The target is a bacterial integron gene cassette protein: MLNKSGFVEVIYMAKHEFGIMMDAPQQGKRYDEYEPWKYACISVDDAYLESVVERLTSIDFYWHTLSVKGKGLAYCGVTLVPPCSLKAFIDVIADNSELSELKKLLEKALSNNKWVIHYGL

The starting binder is a nanobody (VHH) of 122 residues: EVQLVESGGGLVQPGGSLTLSCAASGFTFSDYAMAWYRQAPGKKRELVAGISTRGTIAYADSVKGRFTISRDNAKNSVYLQMNSLRAEDTAVYYCAADRNGAFRVPSSIDYWGQGTLVTVSS

Predicted complex (target, then binder):
Amino acid sequence: MLNKSGFVEVIYMAKHEFGIMMDAPQQGKRYDEYEPWKYACISVDDAYLESVVERLTSIDFYWHTLSVKGKGLAYCGVTLVPPCSLKAFIDVIADNSELSELKKLLEKALSNNKWVIHYGL
Amino acid sequence: EVQLVESGGGLVQPGGSLTLSCAASGFTFSDYAMAWYRQAPGKKRELVAGISTRGTIAYADSVKGRFTISRDNAKNSVYLQMNSLRAEDTAVYYCAADRNGAFRVPSSIDYWGQGTLVTVSS
């Protein structure tokens, strides 16, 4: 990936991880540990999320704990997506073909009334 | 008490370079995502660059390729190398610490520094 300055930017596939939580988040627990394998996470390229991130800021999430509500993704932290916010999330990304795998994951979580965990950058 | 102390600001000509530093104390530095914000006169404070606890980096589009953020957990410090400076980079630059890493939401910031002025002018 090249930028306007002429640098060859180091092409890291900066990625977010999204997974379905089989059990709801525990009250009083802070989700800090980077454990994408625990939730069978899919990886989503940051470049694809960047195009929709502003539209996610109208959606209610939790950041790291059930005691901290946040609007939009904790872009460099942990987001807990409650089932009640999944439809809005799906609607934001519905037209983006590069996010089709994420859309399928969110639809599965919605249909099973499950939370989604997001690991940011 | 928590302190974030910025340094390295000053007057520089267009095309020049500056390095900003932020020394942190009073909290467990390695547990916090760190960021640089800037605020030009009459403008909203905006994210310039963020670095997660894992070292993963995000930049504002306007600075990509020109600015580099880095952190040194052993020195409790975060840095911003600014190259190819332009007049529109003139602003007060703020160091910020965020336990939750939600940098695109300024209200999420736990601690702010006092700011250091960068002026890019011929």

Residues are numbered sequentially along each chain, not by an antibody scheme. The binder's CDR3 lies against target R30, W63, H64 and the A74–C76 loop, and reaches helical residues E50 and V53. Its CDR2 meets target Y34, C76 and the C-terminal G120 and L121.

Every structure and binding outcome here is a computational prediction, and none comes from an assay. Each trial is built on and compared with the template, meaning the best design so far.

## Trial 1: N100H

In CDR3, N100 hydrogen-bonds to target R30 and rests against target W63 and H64. With N100H, predicted binding is weaker. The binder cannot be placed reliably, so any explanation is tentative, but a ring may fit poorly where the compact amide sits.

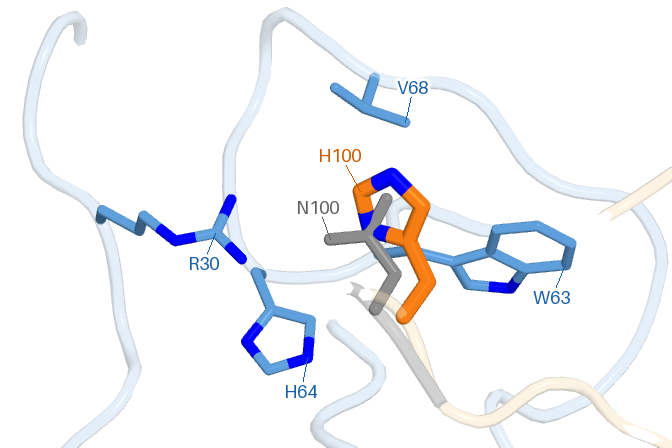
N100H near target R30, W63, H64 and V68, with the old side chain gray, the new one orange and target residues blue. These views use one predicted model apiece and draw its polar contacts as dashes; the discussion ignores those that don't recur across predictions.

## Trial 2: S108A

S108A removes the hydroxyl from a CDR3 serine lying against target W63. The result is a predicted gain, and this variant becomes the template. A108 keeps the contact, and its methyl group plausibly suits the aromatic surface better. The gain comes even though binder K64 loses its salt bridge to target E50.

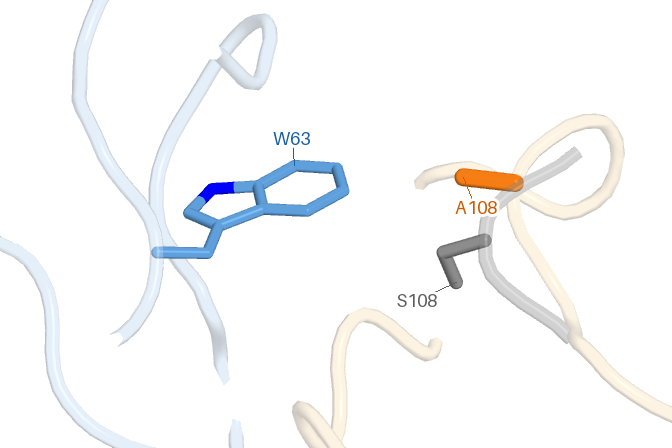
S108A beside target W63.

## Trial 3: R104G

R104, in CDR3, forms a salt bridge with target E50 and lies along target V53 and Y75. R104G is predicted to be severely damaging. Glycine makes no lasting contact, so the likely cost is losing both the charge pair and the packing.

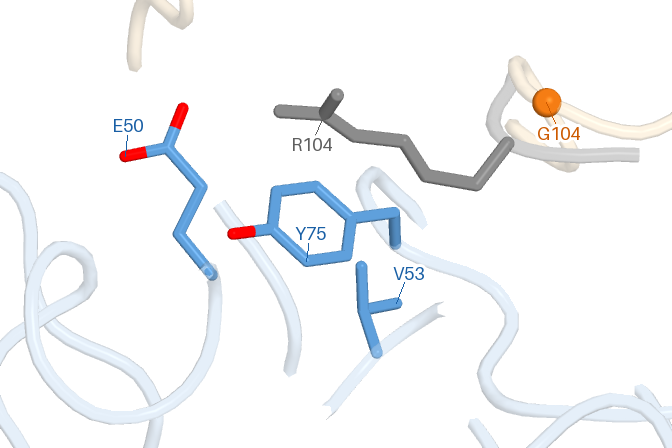
R104G with target E50, V53 and Y75.

## Trial 4: R104P

R104P puts proline in place of the same arginine and its contacts with target E50, V53 and Y75. Predicted binding is much weaker. Proline has no stable hold on the target, and binder V105 loses target W63, suggesting a distorted loop. Binder K64 regains its salt bridge, which does not compensate.

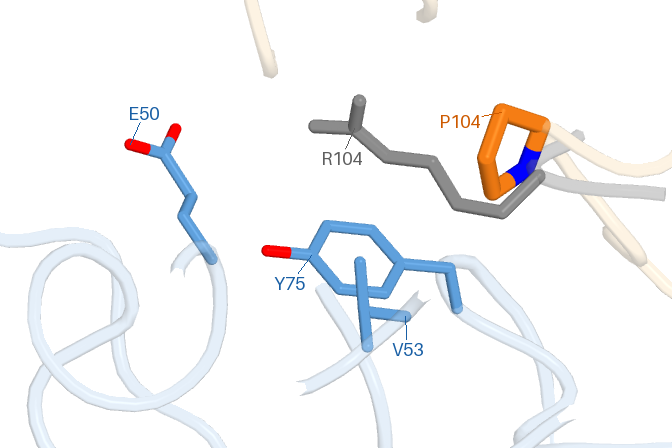
R104P with target E50, V53 and Y75.

## Trial 5: N100Y

N100Y exchanges the amide that meets target R30, W63 and H64 for a large aromatic group. A large predicted loss follows, with no dependable model of the complex. Together with the histidine result, this suggests limited room here.

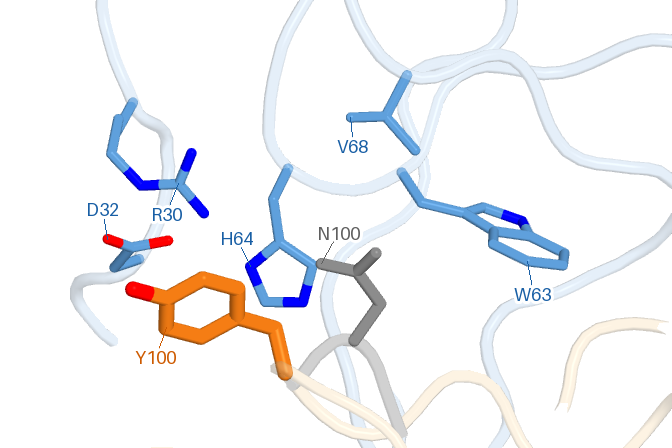
N100Y among target R30, D32, W63, H64 and V68.

## Trial 6: N100Y and R104H

Here N100Y is paired with R104H, altering both the contact with target R30, W63 and H64 and that with target E50, V53 and Y75. The variant is predicted to bind far more weakly, and its placement is uncertain. N100Y alone already gives a large predicted loss, so little can be concluded about H104.

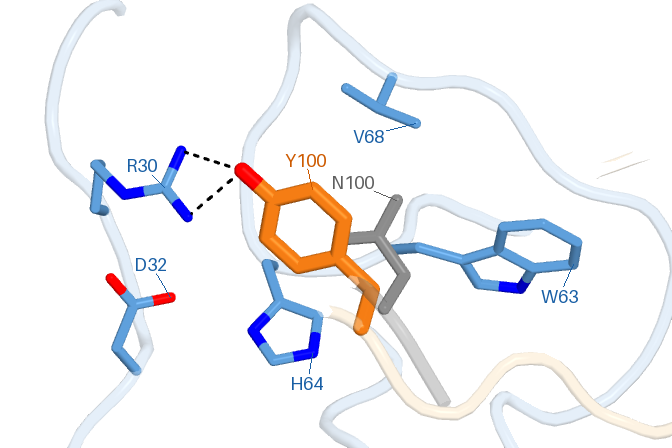
N100Y in the double variant, with target R30, D32, W63, H64 and V68.

## Trial 7: S52R

S52, in CDR2, hydrogen-bonds to the backbone of target L121. With S52R, predicted binding is far weaker. No convincing bound arrangement emerges, and arginine may simply be too long for a position so near the target's main chain.

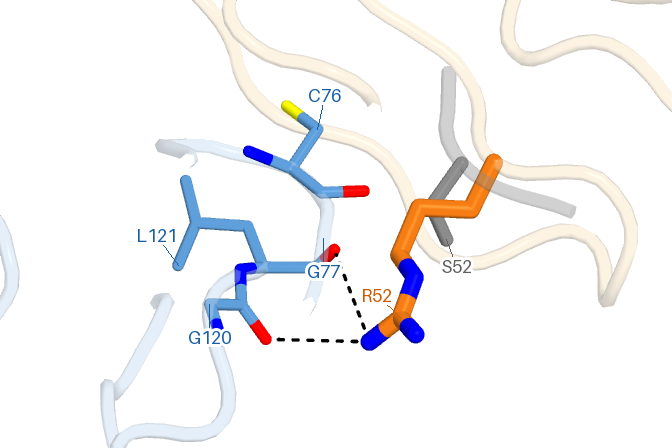
S52R near target C76, G77, G120 and L121.

## Trial 8: T56F and R99Q

T56F replaces a CDR2 threonine touching target L121. R99Q replaces a CDR3 arginine that lies against target R30 and shares a backbone hydrogen bond with it, despite their like charges. The pair produces a large predicted loss. Without a trustworthy structure, neither substitution can be singled out, and any relief of charge repulsion appears to be outweighed.

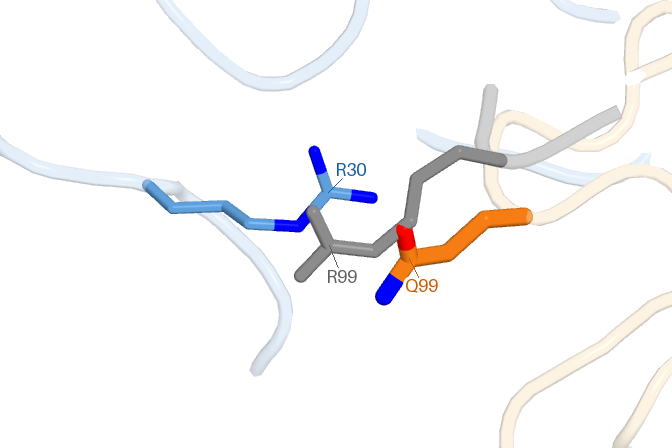
R99Q beside target R30.

## Trial 9: R104S

R104S places a short polar side chain where arginine reaches target E50, V53 and Y75. The variant is predicted to bind more weakly. Serine keeps the contact with target Y75 and hydrogen-bonds to the backbone of target L73, which may be why it costs less than glycine or proline.

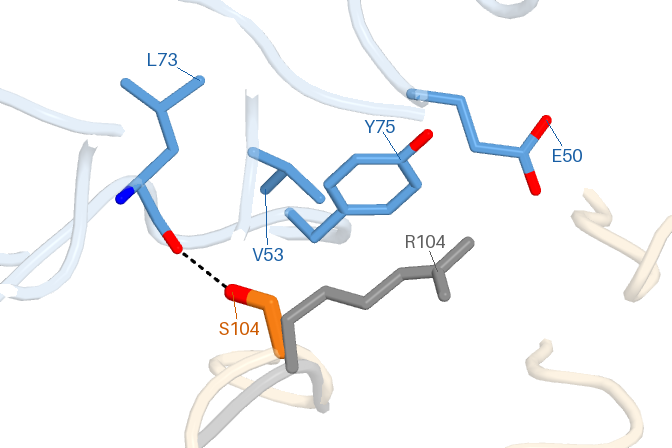
R104S with target E50, V53, L73 and Y75.

## Trial 10: I57A and F103L

I57A shortens a CDR2 residue that only grazes target A14 and L121, while F103L changes a CDR3 residue resting on target C76. Predicted binding is much stronger, and both substitutions join S108A in the template.

A57 just brushes target A14, L103 still meets target C76, and binder K64 again pairs with target E50. These modest changes do not explain so large a gain. Smaller side chains may let the loops settle better, but neither substitution can be credited alone.

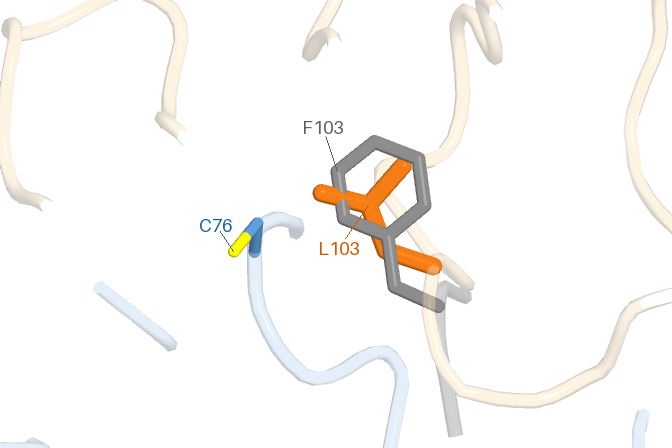
F103L beside target C76.

## Trial 11: R99Y and R104Y

In the new template, R99 adds a salt bridge with target D32 to its contacts with target R30, while R104 touches target V53 and Y75 without bridging to E50. Combining R99Y and R104Y is predicted to be damaging.

Y99 retains the backbone hydrogen bond and packing with target R30. Y104 preserves its position's packing and hydrogen-bonds to target E50. Removing positive charges near target D32 and E50 is a plausible cause, though the two effects cannot be separated.

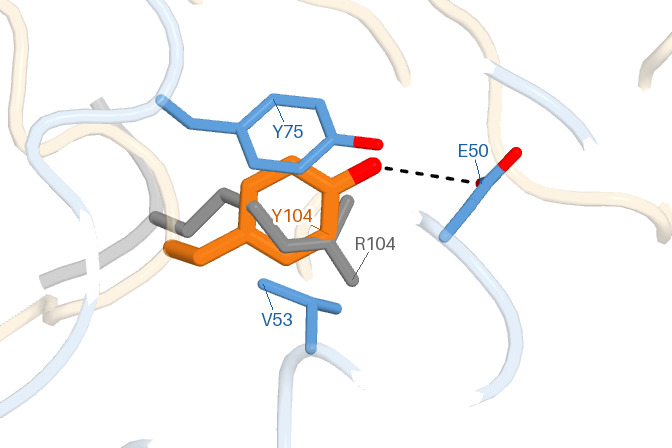
R104Y with target E50, V53 and Y75.

## Trial 12: R54M

R54, in CDR2, leans on target Y34 and hydrogen-bonds to the backbone of target G120. R54M gives a predicted loss. Methionine maintains neither contact, probably because it lacks the flat guanidinium group that can donate hydrogen bonds and lie against a ring.

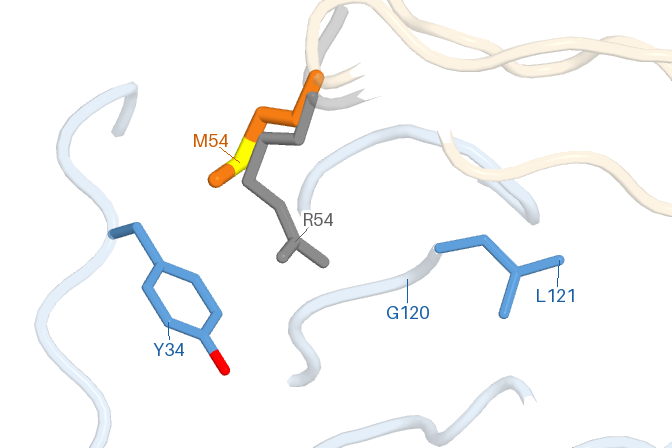
R54M near target Y34, G120 and L121.

## Trial 13: G101H

G101H adds a side chain where the CDR3 backbone hydrogen-bonds to the backbone of target Y75 and C76. The predicted loss is large, and the binding geometry is left unresolved. Such close pairing of main chains probably leaves no space for a ring.

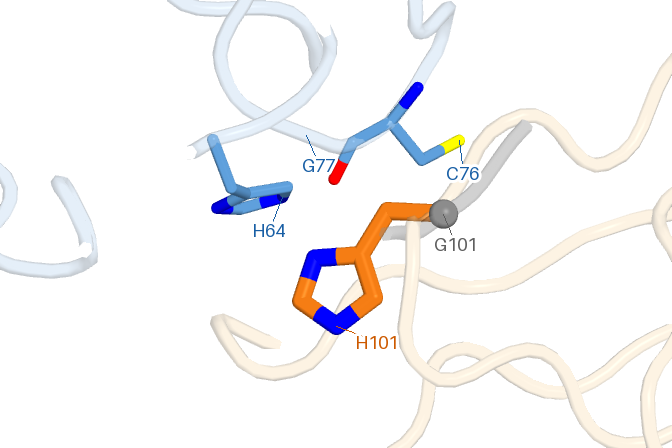
G101H near target H64, C76 and G77.

## Trial 14: G101W

G101W puts tryptophan at the same backbone contact with target Y75 and C76. This variant is also predicted to bind far more weakly. It finds no well-defined position on the target, which is again consistent with crowding.

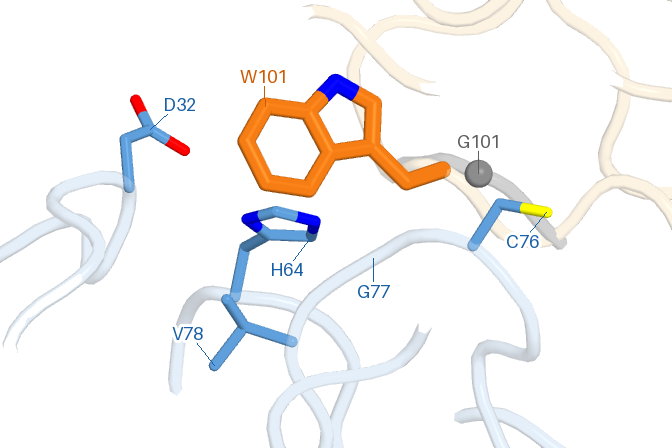
G101W among target D32, H64, C76, G77 and V78.

## Trial 15: A102F

A102, in CDR3, sits against target W63. Enlarging it with A102F is predicted to be highly damaging. The modelled complex is too uncertain to supply new contacts, but alanine may already fill the available space.

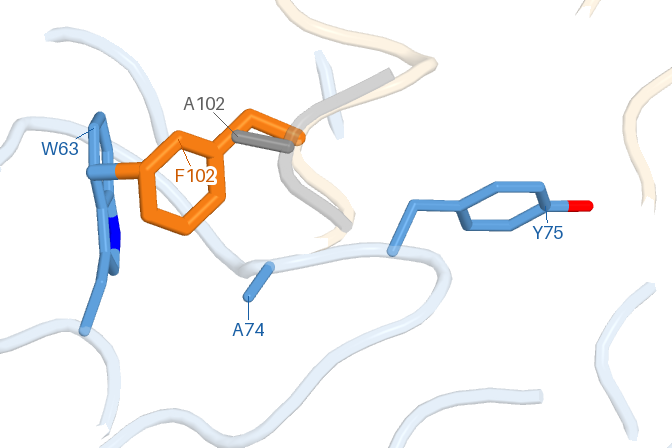
A102F with target W63, A74 and Y75.

## Trial 16: A58F

A58, in CDR2, makes only glancing contact with target D46 and L121. The A58F variant is predicted to bind more tightly and becomes the template. The new ring reaches target Y75, C76 and L121, probably covering nonpolar surface that alanine leaves open.

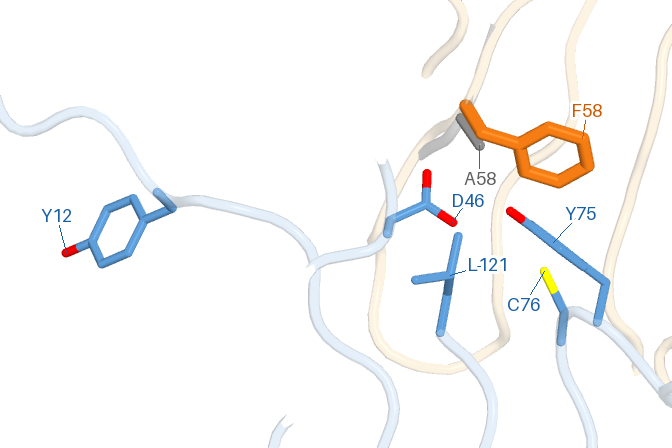
A58F among target Y12, D46, Y75, C76 and L121.

## Trial 17: T56Y and G101T

T56Y changes a residue now touching target A14 and L121, and G101T changes the glycine bonded to target Y75 and C76. Together they make predicted binding much weaker.

Y56 retains only the contact with target L121. T101 loses the backbone hydrogen bonds and merely skims the target's A74–G77 loop. Nearby, binder R99 no longer packs against target R30, nor binder N100 against target W63 and H64. This suggests that threonine pushes CDR3 away, although T56Y may contribute to the loss.

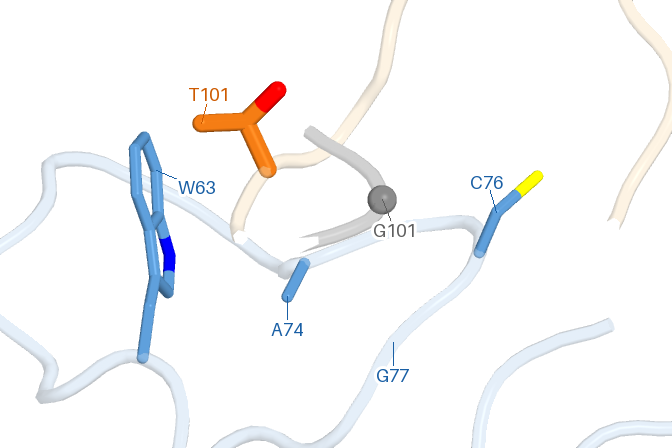
G101T with target W63, A74, C76 and G77.

## Trial 18: S52P

S52 now nestles against target C76 and L121 while hydrogen-bonding to the latter's backbone. S52P brings a large predicted loss. Proline keeps the packing but cannot donate the hydrogen bond. Binder R54 also loses its bond to target G120, and binder T56 its contact with target L121. As with S52R, the likely lesson is that a small hydrogen-bond donor helps seat CDR2.

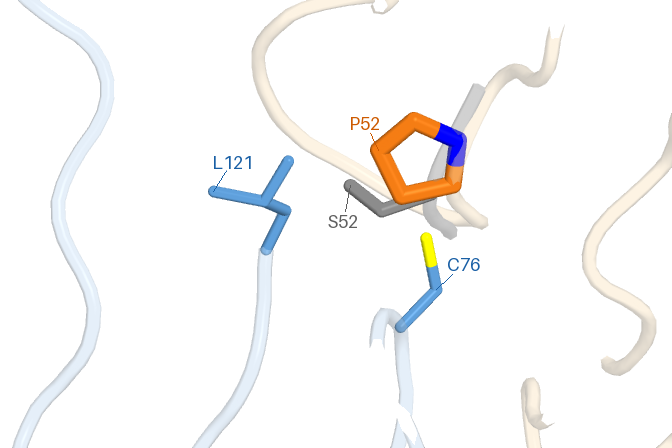
S52P beside target C76 and L121.

## What this target wants from a binder

The best design of the series carries I57A, A58F, F103L and S108A: EVQLVESGGGLVQPGGSLTLSCAASGFTFSDYAMAWYRQAPGKKRELVAGISTRGTAFYADSVKGRFTISRDNAKNSVYLQMNSLRAEDTAVYYCAADRNGALRVPSAIDYWGQGTLVTVSS

It is predicted to bind much more tightly than the starting nanobody, and its interface is modelled with confidence.

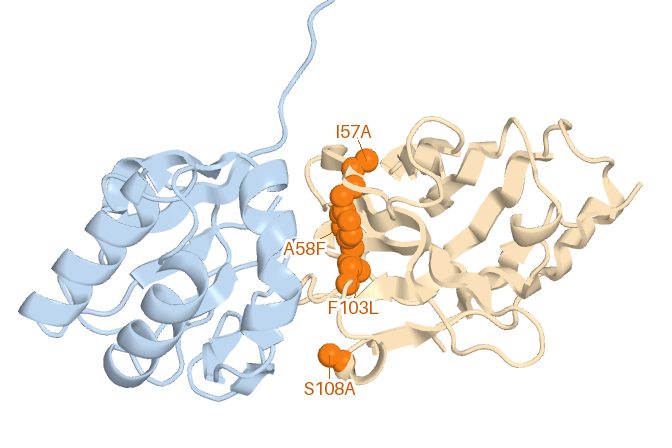
The final complex, with the target pale blue, the binder pale orange and the side chains at I57A, A58F, F103L and S108A as orange spheres.

The predictions favor a CDR3 that fits closely against the target. Glycine at binder position 101 pairs with the backbone of target Y75 and C76, and the compact amide of binder N100 reaches target R30. Small nonpolar side chains at 102, 105 and 108 cover target W63. At 104 they favor arginine, which offers packing against target V53 and Y75 and a positive charge near target E50.

In CDR2, they favor serine at 52 and arginine at 54 for hydrogen bonds to the target's C-terminal backbone, with phenylalanine at 58 covering target Y75, C76 and L121. Binder A57 and L103 are supported only as a pair. The case for keeping binder T56 and R99 is less direct, since neither is changed alone.

The predictions disfavor bulky side chains at binder positions 52 and 100–102, proline at 52 or 104, and removal of the arginines at 54 and 104. A58F and A102F make the most useful comparison: the same substitution is predicted to be advantageous where alanine scarcely reaches the target, and highly damaging where it is already in close contact.